The target was a bacterial HTH-like domain-containing protein.

Target sequence: MIEEIRKAVHDAAQGNQKIAMFHFQVLKNAAALESVDPESFCREIGVPATYKTEFRKMLSLARIIRQQGARLV

Starting nanobody, numbered sequentially along the chain: ELQLVESGGGLVQAGGSLTVSCAASGFTFSDYHMGWSRQAPGKERELVAMIFTEGGKLYADTVEGRFTISRDNAKNTLYLQMNSLKPEDTAMYYCVAGPDDDLGIISGRYSYWGQGTQVTVSG

Here is the predicted structure of the unmutated complex.
Amino acid sequence: MIEEIRKAVHDAAQGNQKIAMFHFQVLKNAAALESVDPESFCREIGVPATYKTEFRKMLSLARIIRQQGARLV
Amino acid sequence: ELQLVESGGGLVQAGGSLTVSCAASGFTFSDYHMGWSRQAPGKERELVAMIFTEGGKLYADTVEGRFTISRDNAKNTLYLQMNSLKPEDTAMYYCVAGPDDDLGIISGRYSYWGQGTQVTVSG
């Protein structure tokens, strides 16, 4: 999971879509990431620590998605 | 100016299929997350499906496996293929859009939306 997320995010950087792919990957994997420390996640993914804010936002949005009865595929 | 124009709605029998379309203009289509929201009489609006700029898809649990969202960036057109339709799918279907740095579309804060197309499913 973490290695797959890291690869997808860094592959997307070449197409100038790094943050969009980061958003999608965190949303898609939110259940498994809910207990993960944001700073540790950013280190393992290899993104700046400033991405911690986006990580937290995406986990909150994932809860809204589930409250609406929806999911990513 | 940005416009979203829905079409393809109509009356269909339960178990049937229908495709609705959204023609988009006035913006760089590929830079926008696109989606379909619906509102049935007496119900709140709900996001039915969304396609992210990078190609990821989101579906409401009530339509997953029956509906398919797709986009044609060359034609600036968004599609929703609806199969195995049920009476509870009856609603006004709106094309919605948000820029790639704003996921407010998911929480119902649409940057842009159309006039809607009515889908009615009879049993």

Every structure and effect described here was predicted, and none was measured.

The first variant, L58F+I106V, had far lower predicted affinity than the starting design. The binder's Leu58 had rested against Ile65, Ala70 and Leu72 of the target, while its Ile106 met target Leu61 and Ile65 and made a backbone hydrogen bond to Gln68. The variant could not be placed reliably on the target. Both new side chains were still hydrophobic, which suggested that shape mattered, though neither substitution could be blamed alone.

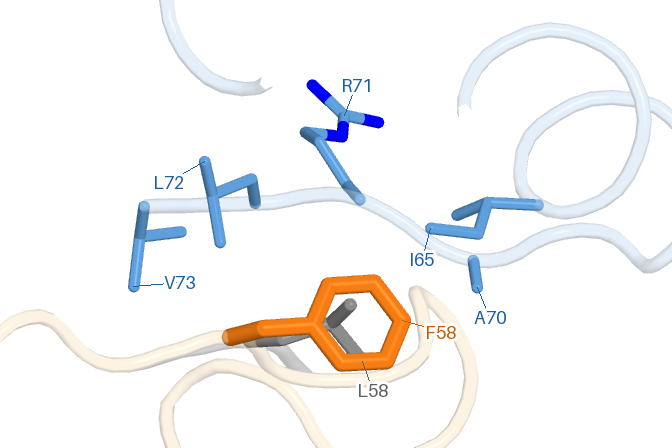
L58F is shown with the old side chain in gray, the new one in orange, and target residues including Ile65, Ala70 and Leu72 in blue. Throughout, dashed lines are the polar contacts of just the one model drawn; some don't hold up in repeat predictions, and the text doesn't count them.

With L58N+L103W, predicted affinity also fell steeply. The binder's Leu103 had fitted against target His23, Met58 and Leu61, but now no dependable binding arrangement emerged. A polar asparagine in a greasy patch, an oversized tryptophan, or both could have been responsible.

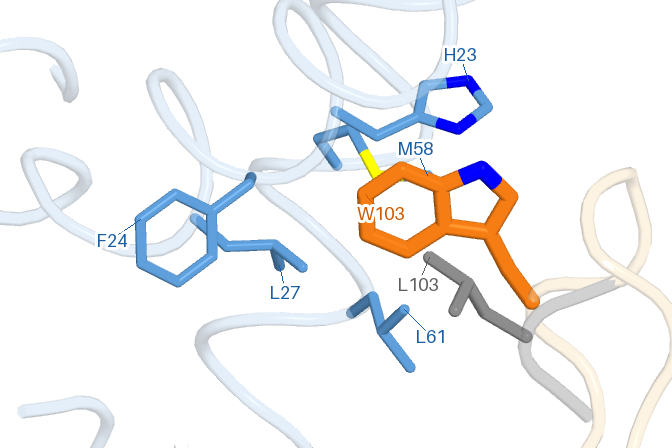
L103W is shown near target His23, Met58 and Leu61, with the variant laid onto the earlier design's pose.

L58E on its own was expected to hurt badly. It too left the complex poorly defined, and this time the loss could be traced to one position. The nonpolar surface of target Ile65, Ala70 and Leu72 probably offered nothing to repay the cost of stripping water from a charged glutamate.

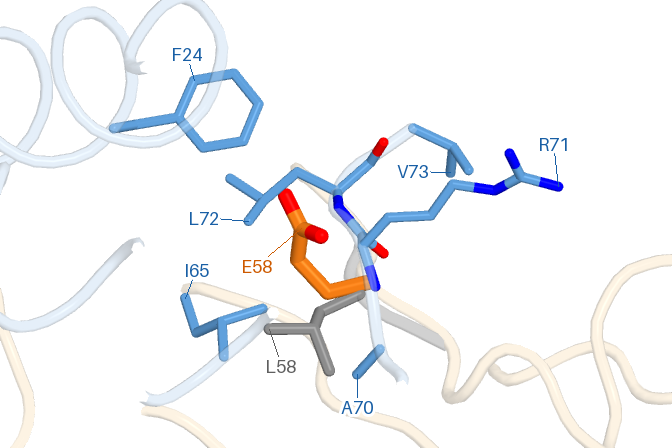
L58E appears beside target Ile65, Ala70 and Leu72, with the variant overlaid on the earlier design's pose.

S107F lowered predicted affinity, so the starting design remained the running best. The binder's serine had only grazed target Ile64 and Gln68, and with phenylalanine the binding mode became uncertain. There may have been too little room for a ring.

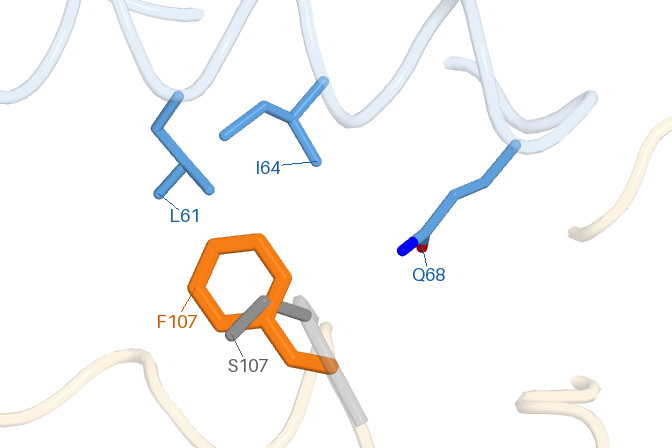
S107F is shown with target Leu61, Ile64 and Gln68.

Predicted affinity rose with T53V, which became the running best. In the binder's CDR2 loop, Thr53 had made only glancing contact with target Ala20, whereas valine settled against target Gln17. The two side chains are nearly the same shape, so trading a hydroxyl for a methyl likely suited the spot by making it less polar.

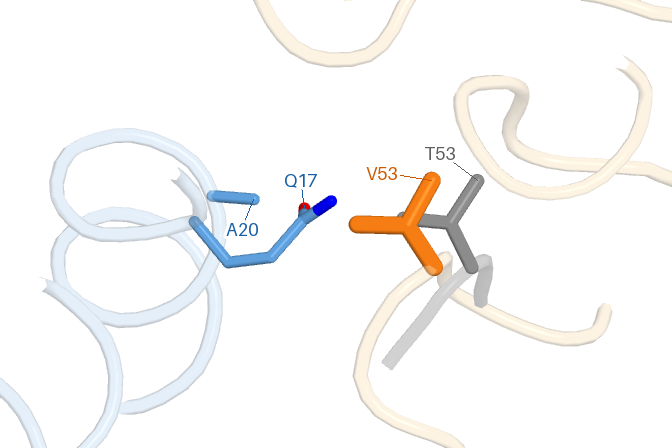
T53V is shown with target Gln17 and Ala20.

Adding G56S sent predicted affinity sharply down. The binder's Gly56 had just brushed target Phe24, and the serine variant gave no trustworthy complex. Glycine fits tight spaces and allows unusual backbone angles, and either property might have mattered here.

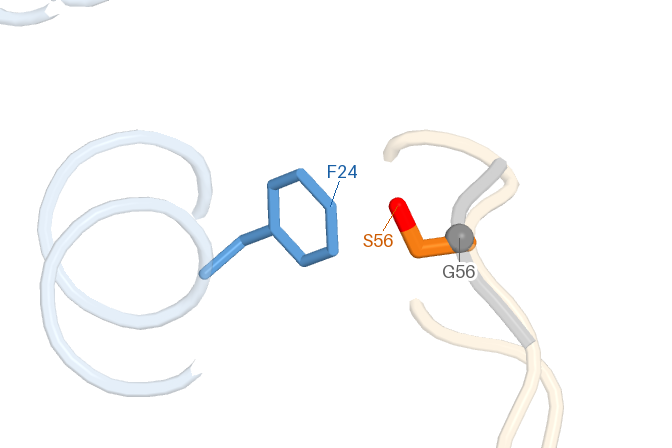
G56S appears next to target Phe24.

V53A was expected to hurt. Where the binder's valine had leaned on target Gln17, alanine scarcely reached that residue or Ala20. The loss suggested that position 53 benefited from some bulk as well as nonpolar character.

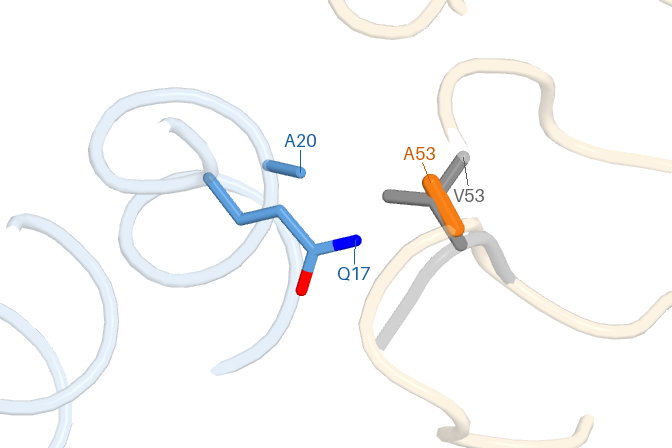
V53A is shown with target Gln17 and Ala20.

For L103I, predicted affinity was much lower. In the binder's CDR3 loop, isoleucine kept the contacts with target Met58 and Leu61 but lost His23, and the backbone hydrogen bond from binder Ile106 to target Gln68 disappeared too. Isoleucine branches closer to the backbone than leucine does, which may have shifted how the loop sat.

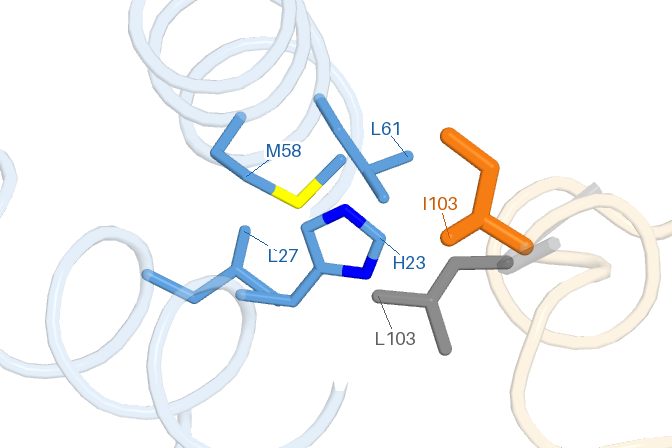
L103I is shown among target His23, Leu27, Met58 and Leu61.

S30R left predicted affinity about the same and was not kept. Serine and arginine at this CDR1 position both merely skimmed target Gln17, consistent with a site on the fringe of the interface.

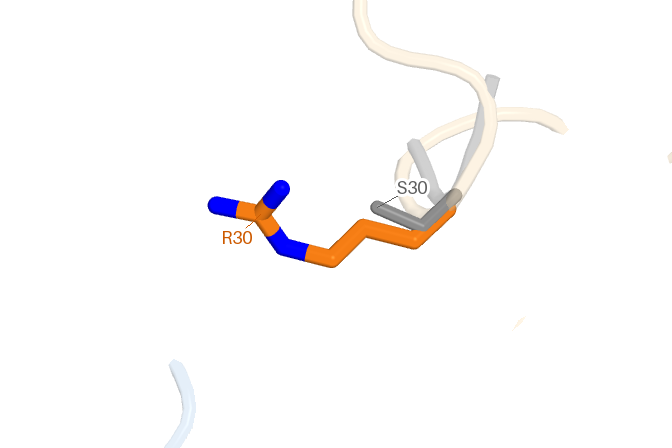
S30R is shown with no target residue close enough to be drawn.

Predicted affinity fell a long way with V53T+G56A, and the binder's placement became unclear. One substitution removed the valine that had met target Gln17, while the other added a methyl group near target Phe24. Their effects were not separated, but threonine had supported a defined complex in the starting design, so suspicion again fell on losing the glycine.

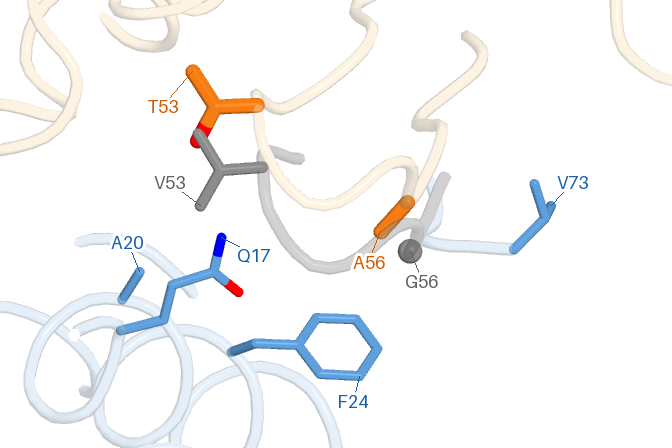
V53T+G56A is shown with target Gln17, Ala20, Phe24 and Val73.

K57F made little difference to predicted affinity, and the running best stood. Phenylalanine preserved the binder's main-chain hydrogen bond with target Val73 and added packing against the same residue. A bond between backbones can survive very different side chains, though the contacts did not explain why the extra packing brought no gain.

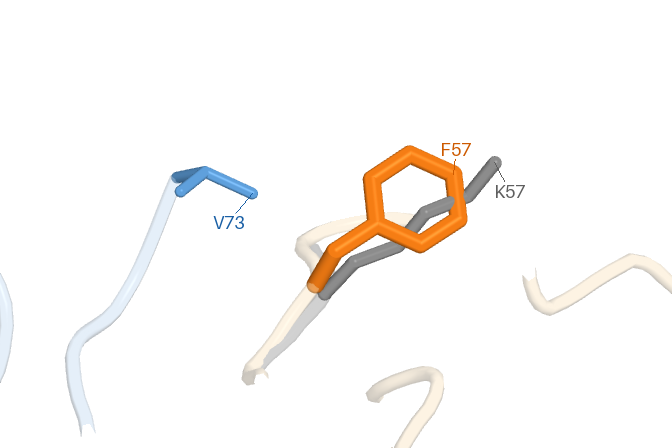
K57F appears beside target Val73.

K57R+D100P was expected to help, and both substitutions joined T53V in the running best. The binder's Arg57 kept the backbone bond to target Val73. Its Asp100 had lightly touched target Asn16, Ala20 and His23, and proline stayed in faint contact with the latter two. Proline might have stiffened CDR3, or the loss of a negative charge might have been useful, but the contacts showed no clear cause and neither substitution was tested alone.

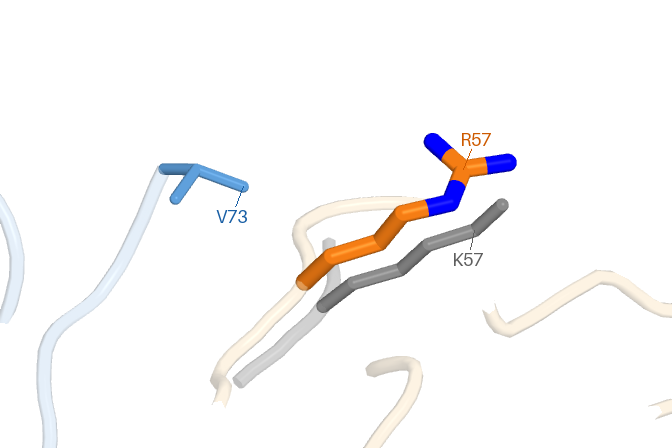
K57R appears beside target Val73.

I106M brought a large drop in predicted affinity. The binder's isoleucine had nestled against target Leu61 and Ile65, with its backbone bonded to Gln68, but methionine yielded no convincing complex. A longer, more flexible chain was apparently a poor stand-in despite being hydrophobic.

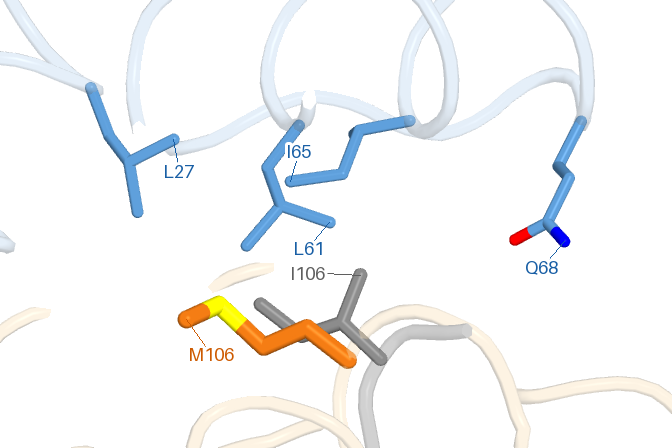
I106M is shown with target Leu27, Leu61, Ile65 and Gln68.

Predicted affinity was lower for R57K+I106L than for the running best. Lysine retained the backbone bond to target Val73, and leucine still met target Leu61 and Ile65, but the hydrogen bond to Gln68 was gone. Target Arg71 also gained contact with binder Leu58 and lost it with binder Glu64. The missing bond was a plausible cause, although the return to lysine could have contributed.

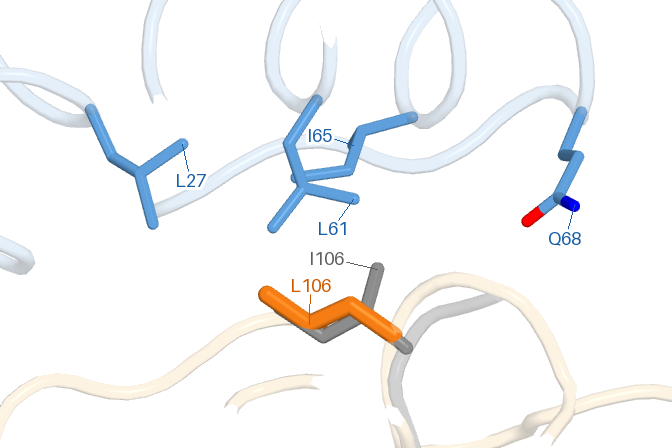
I106L is shown with target Leu27, Leu61, Ile65 and Gln68.

E54V raised predicted affinity and was carried into the running best. The binder's glutamate had lain against target Met21 and Phe24, and valine held on to both while adding Gln17 and Ala20. This largely nonpolar helix face seemed better matched by a compact hydrophobic group than by a carboxylate.

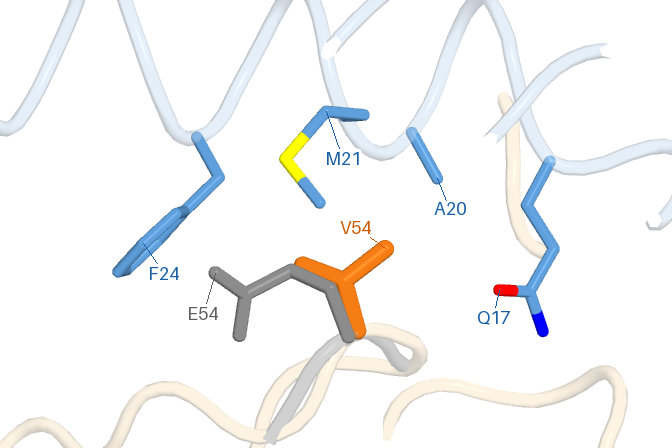
E54V is shown with target Gln17, Ala20, Met21 and Phe24.

With F52S, predicted affinity fell. The binder's Phe52 had pressed against target Phe24 and Leu27, while serine made no lasting contact with the target. It was presumably too short and polar to replace the aromatic ring.

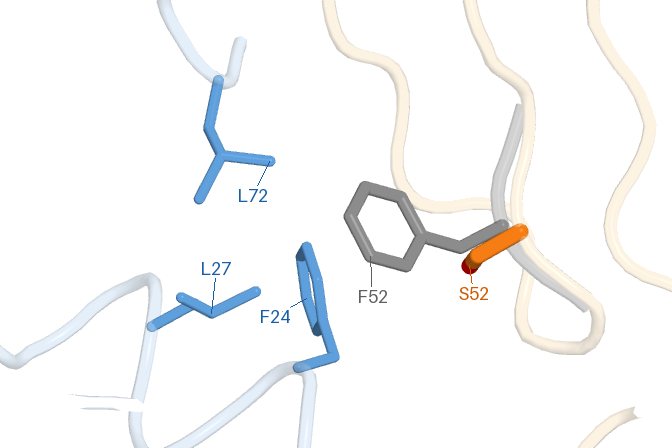
F52S is shown near target Phe24, Leu27 and Leu72.

F52K+V53K was expected to hurt severely, and it produced no reliable binding geometry. It removed the ring that met target Phe24 and Leu27, along with a valine that by then only grazed target Gln17 and Ala20. Adjacent positive charges were probably unwelcome on this hydrophobic surface, though each lysine's share was unknown.

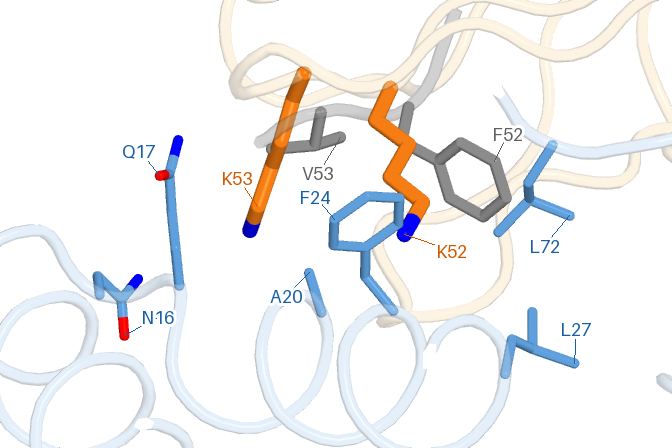
F52K+V53K is shown near target Gln17, Ala20, Phe24 and Leu27, with the variant laid onto the earlier design's pose.

G56V+P100L had far lower predicted affinity, with no well-defined complex. The binder's Gly56 had been in marginal contact with target Phe24, as had its Pro100 with target Ile19, Ala20 and His23. Glycine and proline both influence backbone shape, so altered loops were a possible explanation. The result matched the other Gly56 replacements without excluding a role for the proline.

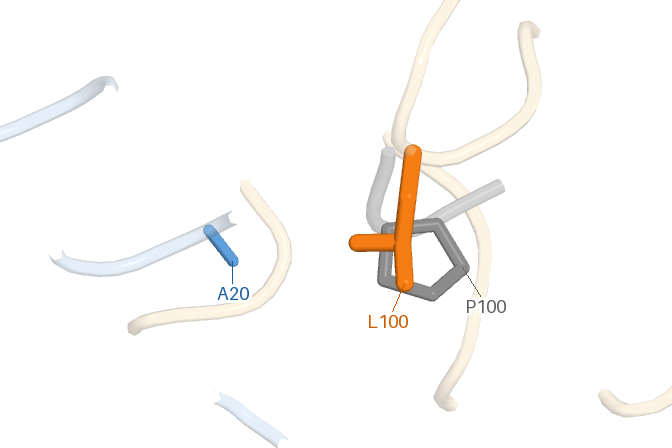
P100L appears next to target Ala20.

Predicted affinity was essentially unchanged by D101Y, which was not retained. The binder's aspartate had hardly engaged target Ile19 and His23, and the larger tyrosine did no more.

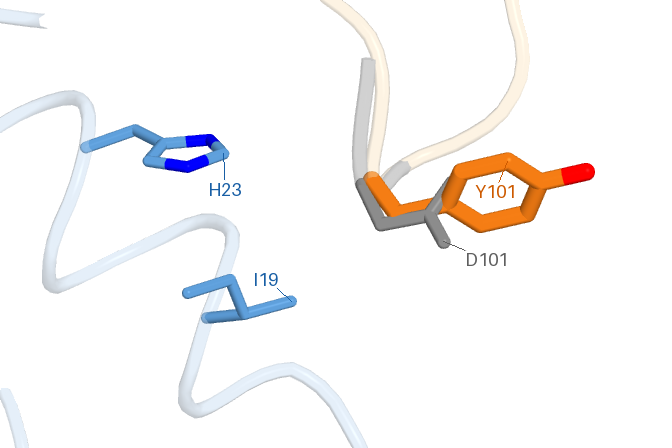
D101Y is shown with target Ile19 and His23.

The best design overall carried T53V+E54V+K57R+D100P, with a confidently modelled interface and much higher predicted affinity than the start.

Its sequence was: ELQLVESGGGLVQAGGSLTVSCAASGFTFSDYHMGWSRQAPGKERELVAMIFVVGGRLYADTVEGRFTISRDNAKNTLYLQMNSLKPEDTAMYYCVAGPPDDLGIISGRYSYWGQGTQVTVSG

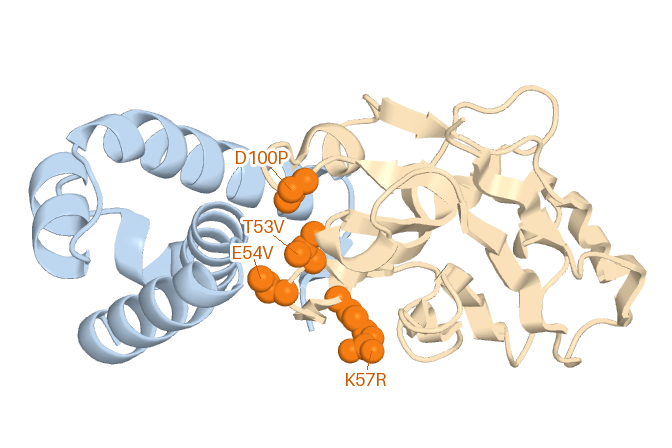
The whole final complex is shown with the target in pale blue, the binder in pale orange, and side chains that differ from the start as orange spheres.

Against this target, the predictions favored closely fitted hydrophobic side chains. In the binder's CDR2, that meant an aromatic Phe52 against target Phe24 and Leu27, a compact Val54 on the target helix from Gln17 to Phe24, Val53 alongside it, and Leu58 against target Ile65, Ala70 and Leu72. In CDR3, it meant Leu103 against target His23, Met58 and Leu61, and Ile106 against target Leu61 and Ile65 with its backbone bonded to Gln68.

The favored design also kept backbone hydrogen bonds from binder Arg57, Tyr59 and Asp61 to target Val73, Arg71 and Gly69, respectively. Target Arg71 formed a salt bridge with binder Asp61 and touched binder Glu64, although binder positions 59, 61 and 64 were never varied. Arg57 and Pro100 were favored as a pair, while the substitutions at binder positions 30 and 101 made little difference.

The predictions argued against replacing the binder's Gly56, putting polar or charged groups at its hydrophobic CDR2 contacts, or adding a bulky ring at position 107. They also discouraged seemingly conservative swaps at positions 103 and 106, where side-chain shape appeared to matter along with hydrophobicity.